A tryptophan on one of the target's helices is the most distinctive residue of this site, set among leucines and charged side chains. The target is a HAD superfamily hydrolase (TIGR01509 family) from Paenochrobactrum, possibly one domain of the protein, and the binder is a nanobody. Every effect described here rests on a computed assessment of a predicted structure, and nothing is measured.

Target sequence: MMHKPELVIFDCDGVLIDSEILSSRTLSEALRRANVDLSPMDVHLHFTGKSERDIRRICEDEYGLTDTDAVFSSWHETLYEAFAVDLMPMDGMPDLVRSLQVKKSVASNSRNERLLLSLGRTVLWESLAPHVYGADSVKNPKPAPDLLLHCAAQHKVKPEASIMIDDSPHGISAAVAAGMMPVGFIDLNDPRPNREIILRKAGAAHIAKGAEELREILRILGCRFDEAEHLHG

Starting nanobody: EVQLVESGGGLVQPGGSLRLSCAASGRTSSITVMGWFRQAPGQEREFVALITWSGSFTDYSDSAKGRFTISRDNAKNTVYLQMNSLKPEDTGVYFCAASAENSTEGIYWGQGTQVTVSS

Predicted complex (target, then binder):
């Protein structure tokens, strides 16, 4: 049973920022230079939503990568260059986050380094800092509840009064494990199939396709938005 | 824990230069990125410049490009911001920021140093 929400926790990649294609392309390129032949779509399907620690382990254990530190350092360089040139906020999310009248936090399976170099350069940072937490802030990344429980603890909010918004089954599963309201987010430009089915199977109680549907779902769940300020600007 | 201390702010005339320093202490071996944000009176804190600890990547805001240079001295756990061709709109409090591995704090912030550009 959901009572008035006191905290909304956002995933970053694929929810707040349009970064997943940039990440998948650049990682594919770095892996291919190291003789691991995974296409951008393979990377997106297999790795999106996982922590870098888990991605490194999979690359070593399942794909035989032996020069992992060098490969991932090279990837970070090309990724951060791509962020500086091409990264945009997810459509409609700056206005949504700025106008949303509740405590807010970010819970990402990305490293804190990446969050500073991606989210930190966007207008969203102003509305979310300092409560921006990556996987390296906790022992166990999503789908474990650790990161979401950390966000709630930092705001002194109970999990039962918290909403988690995520485009990955990992984040939805983490929300269920934490006792929070799980809201699945779908970027309409995500090329992967069956996003709604996957998120519902992970336990999503609501599905939002884009920022406009997310705003409506948050209102239904009891969140308020600023109405008097630059509503239609 | 990581602690950040900024210095080098001050009053400068338009067209002038300042060099800001940010010294990190504590568990500095875990630092991965450092850099600068700024906040003018009555405005939100905005990105200025960031550098990876390896030095392999730097990023600048549009307003900083071509005028500001970020650099690092890993032996001193210090990052610098060389600010040239300063304008009145550069006035504000400049905050150092750092990311670190295995940090429950998330992003670390300094207390800030004032930069004032006026005639």
């Amino acid at each position: 049973m959901m009572h008035k929400p006191e905290l909304v926790i956002f995933d970053c990649d694929g929810v707040l920022i349009d970064s997943e294609i940039l990440s998948s392309r650049t990682l594919s390129e770095a892996l291919r230079r190291a003789n691991v032949d995974l296409s951008p779509m393979d990377v997106h399907l297999h790795f999106t939503g996982k922590s870098e620690r888990d991605i490194r382990r999979i690359c070593e254990d399942e794909y035989g990568l032996t020069d992992t530190d060098a490969v991932f350092s090279s990837w970070h360089e090309t990724l951060y260059e791509a962020f500086a040139v091409d990264l945009m906020p997810m459509d409609g999310m700056p206005d949504l986050v700025r106008s949303l009248q509740v405590k807010k936090s970010v819970a990402s399976n990305s490293r804190n380094e990446r969050l500073l170099l991606s989210l930190g350069r966007t207008v969203l940072w102003e509305s979310l800092a300092p409560h921006v937490y990556g996987a390296d802030s906790v022992k166990n990344p999503k789908p474990a509840p650790d990161l979401l429980l950390h966000c709630a603890a930092q705001h002194k909010v109970k999990p039962e009064a918290s909403i988690m918004i995520d485009d990955s089954p990992h984040g939805i599963s983490a929300a269920v494990a934490a006792g929070m309201m799980p809201v699945g987010f779908i970027d309409l430009n995500d090329p992967r199939p069956n996003r709604e089915i996957i998120l519902r199977k992970a336990g999503a109680a609501h599905i939002a396709k884009g920022a406009e549907e997310l705003r409506e779902i948050l209102r239904i769940l009891g969140c308020r938005f600023d109405e008097a300020e630059h509503l239609h600007g | 824990e990581v602690q950040l201390v900024e210095s080098g702010g001050g009053l400068v005339q338009p067209g002038g230069s300042l060099r800001l320093s940010c010294a990190a202490s504590g568990r500095t071996s875990s630092i991965t990125v450092m850099g600068w944000f700024r906040q003018a009176p009555g405005q939100e804190r905005e990105f200025v410049a960031l550098i990876t600890w390896s030095g392999s990547f730097t990023d600048y805001s549009d307003s900083a490009k071509g005028r500001f240079t970020i650099s690092r001295d890993n032996a001193k756990n210090t990052v610098y911001l060389q600010m040239n061709s300063l304008k009145p709109e550069d006035t504000g409090v400049y905050f150092c920021a750092a990311s670190a591995e295995n940090s429950t704090e998330g992003i670390y912030w300094g207390q800030g140093t004032q930069v004032t550009v006026s005639s």

Numbering runs sequentially along each chain and follows no antibody scheme. Each candidate is made from, and compared with, the best design so far, called the parent sequence.

What does T32K do in the nanobody's CDR1? It is predicted to leave binding about the same. Thr32 hydrogen-bonds to the target's Glu113 and rests against it, whereas lysine keeps only the packing and forms no salt bridge despite its opposite charge. Elsewhere, the binder's Ala100 gains a backbone hydrogen bond to Asn112, while its Glu101 loses a salt bridge to Arg111. The swap is not kept.

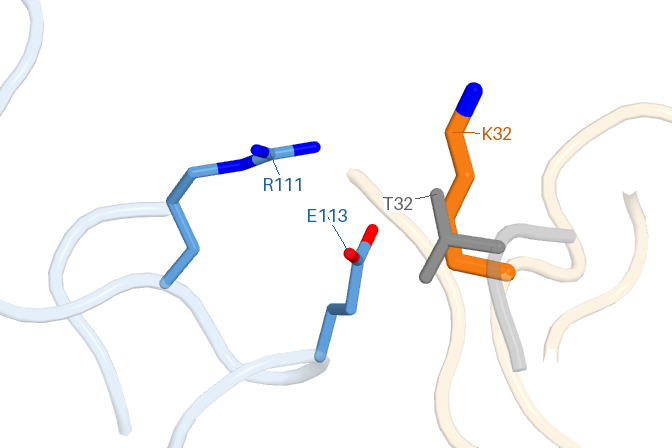
T32K beside the target's Arg111 and Glu113, with the old side chain in gray, the new one in orange and target residues in blue. Here and below, any dashes link polar atoms that lie close in one sampled model; some don't hold up in repeat predictions, and the text doesn't count them.

How does T104P, in CDR3, fare? This swap is expected to help, and it enters the parent sequence. Threonine and proline both hydrogen-bond through the backbone to the target's His150, so the contacts do not explain the gain.

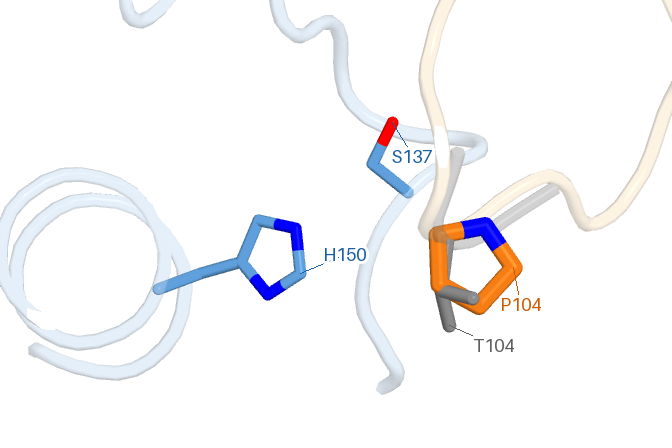
T104P with the target's Ser137 and His150.

What follows from V33A/S99A, in CDR1 and CDR3? The pair is predicted to improve binding and is carried forward. Val33 lies against the target's Glu113, Leu116 and Leu117, which alanine only grazes. Ala99 keeps serine's contact with Asn112 and adds Glu113 and Leu116. The binder's Thr32 also picks up a hydrogen bond to Glu113, its Thr52 a contact with Tyr80, and its Ile107 one with Asn112. Less bulk may let the loops settle against the helix, though neither swap is tested alone.

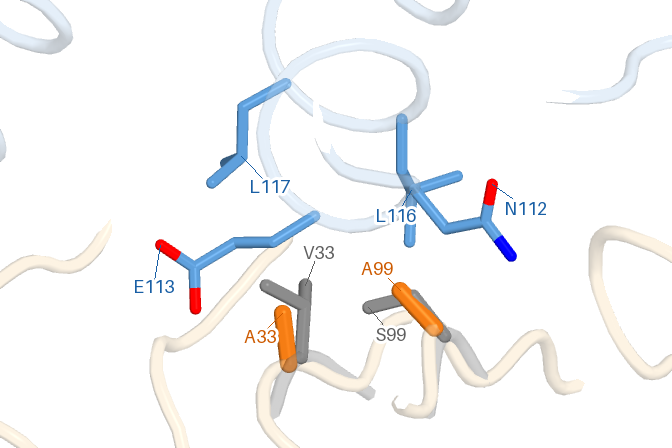
V33A/S99A with the target's Asn112, Glu113, Leu116 and Leu117.

Where does S29F/W53G/E101S/I107Q, spread over all three CDRs, lead? The predicted effect is positive, and all four swaps join the parent sequence. Position 29 has no steady contact before or after. Trp53 has none either, but glycine there makes a backbone hydrogen bond to the target's Glu113. Ser101 gives up the salt bridge to Arg111 and just brushes Asp136. Gln107 trades isoleucine's packing on Asn112 and Leu116 for a hydrogen bond to the Asn112 backbone and contact with Val132, while staying against Trp125.

Nearby, the binder's Ala33 gains a backbone hydrogen bond to Glu113 and contact with Leu117, although Thr32 loses its hydrogen bond to Glu113 and Ala99 its contact with it. Framework Arg45 forms a salt bridge with the target's Glu126. No single swap can take the credit.

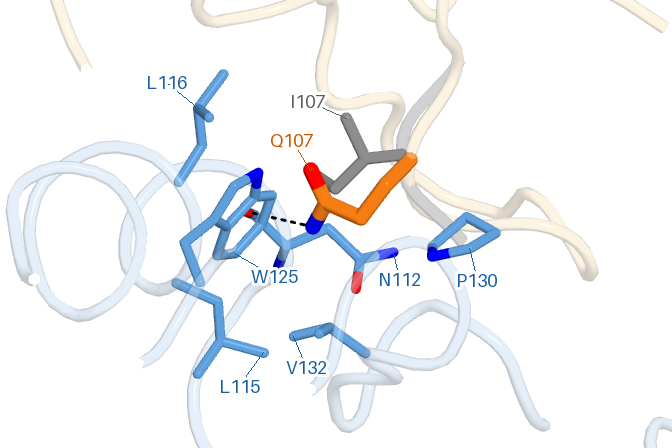
I107Q with the target's Asn112, Leu115, Leu116, Trp125, Pro130 and Val132.

What comes of S56G/A99S, in CDR2 and CDR3? Little change is expected, and the parent sequence stays. Ser56 only skims the target's Glu77, and glycine has no steady partner. Ser99 meets Asn112 and Leu116 just as alanine does. The binder's Ala33 gains contact with Leu116, and its Ser103 loses a backbone bond to Asp136. Position 99 appears to accept either small residue.

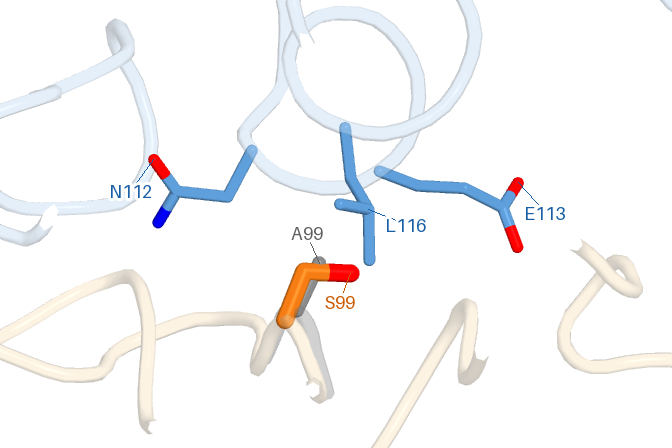
A99S with the target's Asn112, Glu113 and Leu116.

How does A33T/T52S, in CDR1 and CDR2, compare? It is expected to hurt and is dropped. Thr33 keeps alanine's contacts, adding another hydrogen bond to the target's Glu113 and contact with Leu116. Ser52, lacking threonine's methyl group, loses the packing against Tyr80 and Leu117. Among other shifts, the binder's Gly53 loses its bond to Glu113, while its Phe57 reaches Leu117. The missing methyl or renewed bulk at 33 could be responsible; either way, an added hydrogen bond does not guarantee a gain.

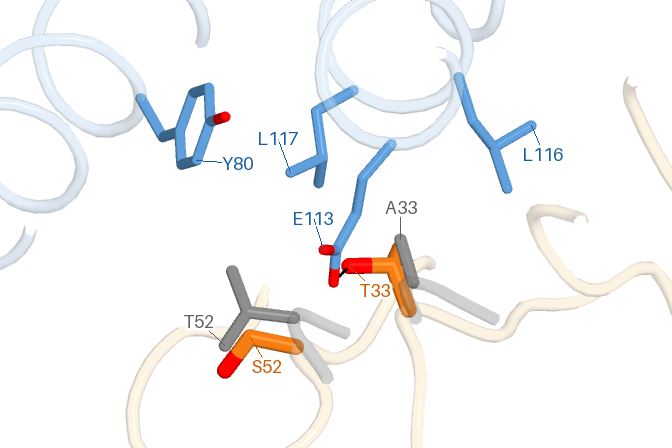
A33T/T52S with the target's Tyr80, Glu113, Leu116 and Leu117.

What happens with F57L/A100V/N102Y/P104K, one swap in CDR2 and three in CDR3? The predicted effect is roughly neutral, so none is adopted. Leu57 covers the target's Tyr80 and Glu81 as phenylalanine does. Val100, Tyr102 and Lys104 preserve the backbone hydrogen bonds to Asn112, Asp136 and His150, respectively, and the latter two also lean on their partners. The binder's Ser103 loses its bond to Asp136. Bonds made by the main chain probably explain why such different side chains fit.

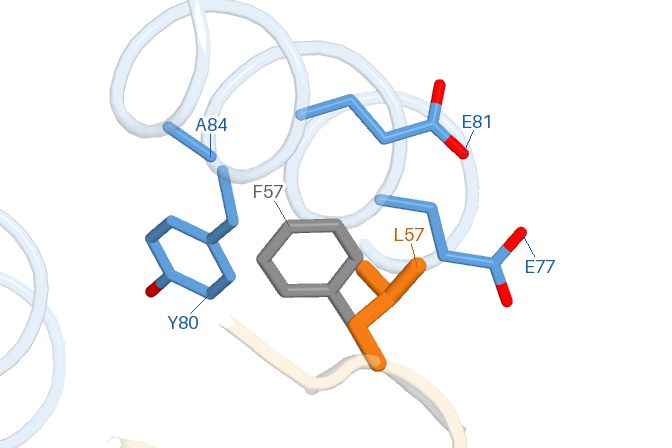
F57L with the target's Glu77, Tyr80, Glu81 and Ala84.

And D59V/A100H/N102K/E105L, also in CDR2 and CDR3? This candidate is predicted to impair binding severely and is discarded. It has no reliable modelled placement, so only the old contacts can guide us. Asp59 touches the target's Ala84 and forms a salt bridge with Arg121, which valine cannot do. Ala100 and Asn102 bond through their backbones to Asn112 and Asp136, and Glu105 lies only loosely near Pro130, Val132 and Tyr133. The lost charge pair is a plausible cause, but the other swaps may contribute.

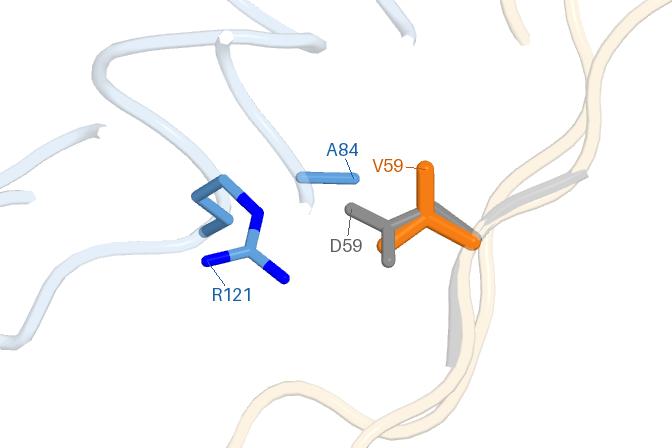
D59V laid onto the parent sequence's pose, with the target's Ala84 and Arg121.

What is the result of L50M/S56P/F57M/D59Y, all within CDR2? The predicted effect is strongly negative, and the parent sequence stands. Met50 retains leucine's contacts with the target's Leu116 and Leu117, while Pro56 loses serine's faint touch on Glu77. Met57 leaves Tyr80 and Glu81 for Glu77. Tyr59 lies against Tyr80 and Leu117, abandoning Ala84 and the Arg121 salt bridge, and the binder's Ala33 loses its bond to Glu113. The new packing seems a poor substitute for what is lost.

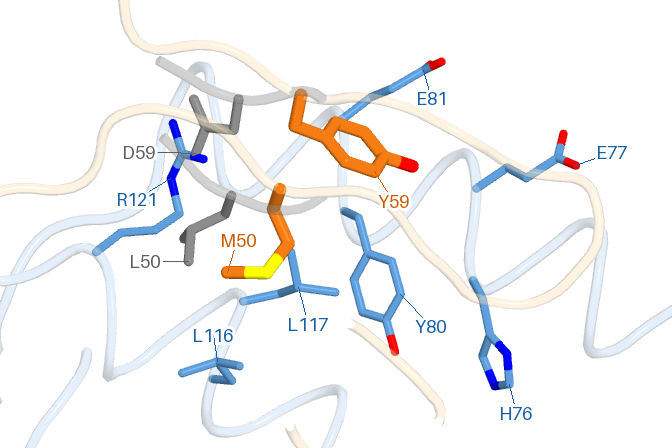
L50M/D59Y with the target's His76, Glu77, Tyr80, Glu81, Leu116, Leu117 and Arg121.

How does A33L/L50D/D59R/A100V, touching each CDR, turn out? It is expected to hurt greatly and is set aside. No dependable pose emerges. Judging from the parent sequence, Leu33 may crowd the target's Glu113 and Leu117, Asp50 would put a charge against Leu116 and Leu117, and Arg59 would face the like-charged Arg121. A100V is the least likely cause, being tolerated in an earlier candidate.

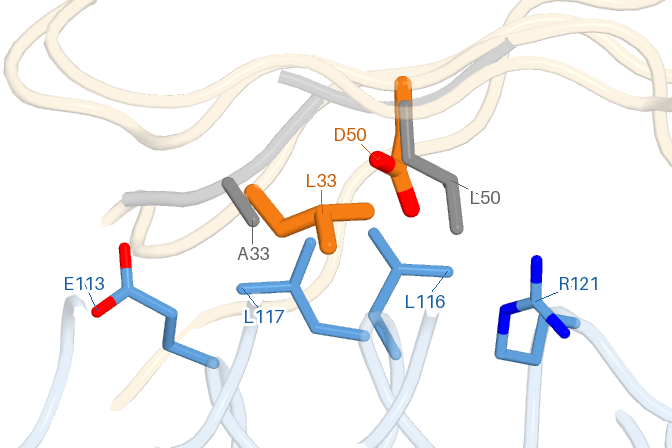
A33L/L50D laid onto the parent sequence's pose, with the target's Glu113, Leu116, Leu117 and Arg121.

What about S103G/P104A, neighbours in CDR3? Predicted binding hardly moves, and the pair is not retained. Ser103 makes backbone hydrogen bonds to the target's Asp136 and Ser137, whereas glycine merely grazes Ser137. Ala104 keeps the bond to His150, and the binder's Ser101 settles against Asp136. In this setting, proline appears replaceable.

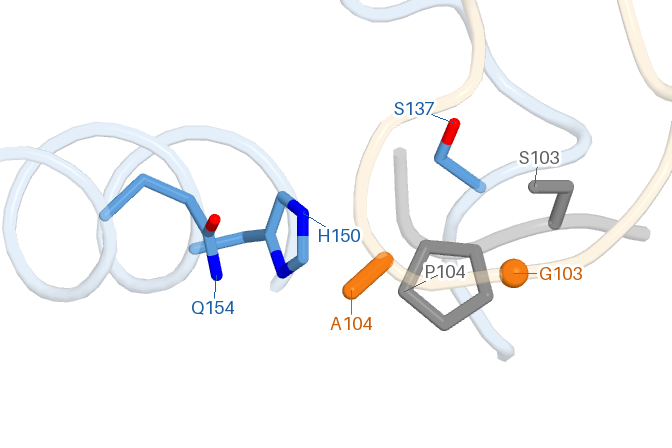
S103G/P104A with the target's Ser137, His150 and Gln154.

What does L50I/F57Y/D59S/G106V do across CDR2 and CDR3? A large negative effect is predicted, and the candidate is rejected. The complex cannot be modelled with confidence. Isoleucine changes the shape presented to the target's Leu116 and Leu117, and tyrosine adds a hydroxyl near Tyr80 and Glu81. Valine adds bulk where Gly106 sits lightly beside Asn112 and Ser137. Ser59 removes the charge opposite Arg121, the one loss shared by all the steep declines so far, though it never occurs alone.

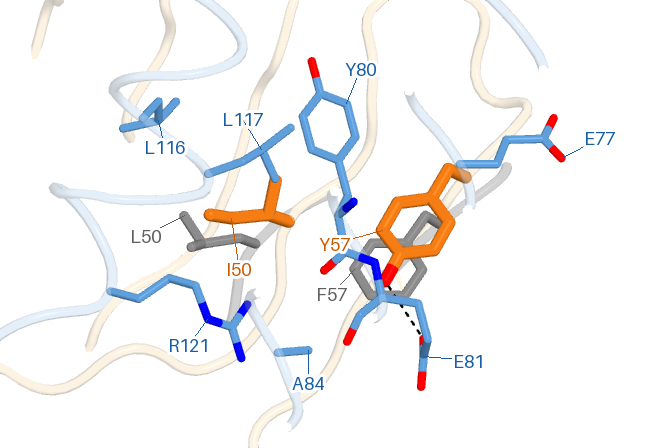
L50I/F57Y with the target's Glu77, Tyr80, Glu81, Ala84, Leu116, Leu117 and Arg121.

How does G53R/Q107M, in CDR2 and CDR3, perform? It is expected to make little difference, leaving the parent sequence unchanged. Arg53 keeps glycine's backbone hydrogen bond to the target's Glu113, so that bond does not require a tiny residue. Met107 loses glutamine's bond to the Asn112 backbone but packs against Asn112 and Leu116 as well as Trp125 and Val132. Nonpolar contact may offset the lost bond.

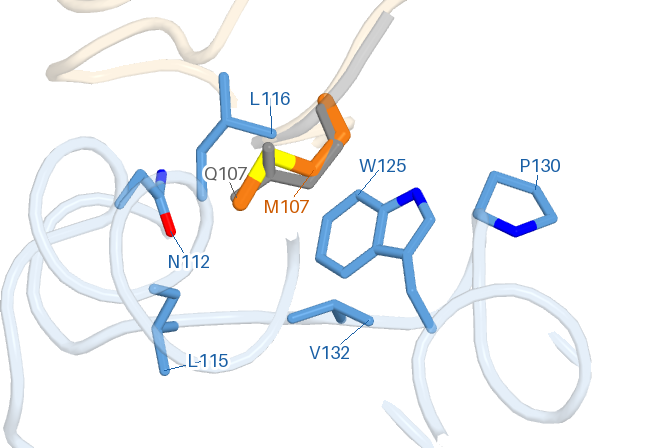
Q107M with the target's Asn112, Leu115, Leu116, Trp125, Pro130 and Val132.

What does S103Y do on its own in CDR3? The predicted effect is about neutral, and the swap is not taken up. Tyrosine keeps the backbone bond to the target's Asp136, loses the one to Ser137, and reaches Val138 and Lys139. The binder's Glu105 gains backbone bonds to Asn112 and Ser137, while its Asn102 and Pro104 lose theirs to Asp136 and His150. The loop seems to exchange one set of contacts for a comparable one.

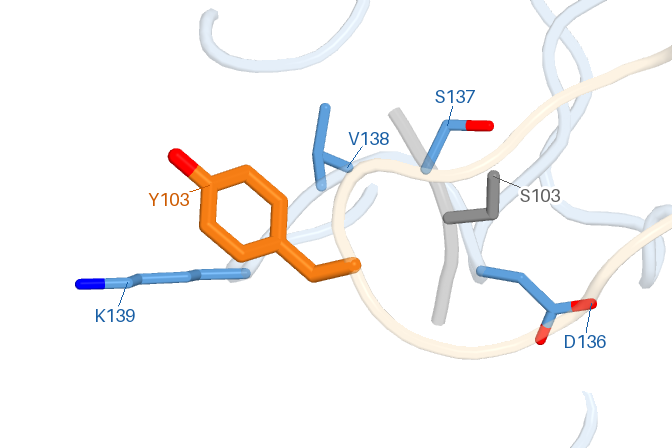
S103Y with the target's Asp136, Ser137, Val138 and Lys139.

The best design overall carries S29F/V33A/W53G/S99A/E101S/T104P/I107Q. It is predicted to bind far better than the starting nanobody, and its interface is modelled with confidence.

Final nanobody: EVQLVESGGGLVQPGGSLRLSCAASGRTFSITAMGWFRQAPGQEREFVALITGSGSFTDYSDSAKGRFTISRDNAKNTVYLQMNSLKPEDTGVYFCAAAASNSPEGQYWGQGTQVTVSS

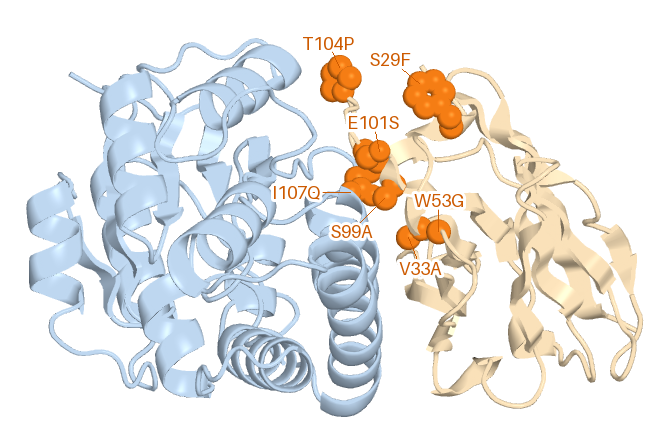
The whole final complex, with the target in pale blue, the binder in pale orange and side chains that differ from the start as orange spheres.

Against this target, the predictions favor nonpolar cover for Leu116, Leu117 and Trp125, supplied by the binder's Leu50 and its framework Phe37 and Trp109, although those two aromatics are never varied. Near the target's Asn112 and Glu113, they favor alanine at 33, a small residue at 99, and glutamine or methionine at 107. The target's Tyr80 is well served by threonine at 52 and phenylalanine or leucine at 57. Charge pairs complete the site, with the binder's Asp59 meeting Arg121 and its Arg45 meeting Glu126.

Binder positions 53, 100 and 102 to 104 bond mainly through the backbone and tolerate varied side chains, though proline at 104 is favored over the original threonine. The changes to avoid are replacing Asp59, altering Leu50, enlarging Ala33 and trimming Thr52, with the caution that each appears only alongside other swaps.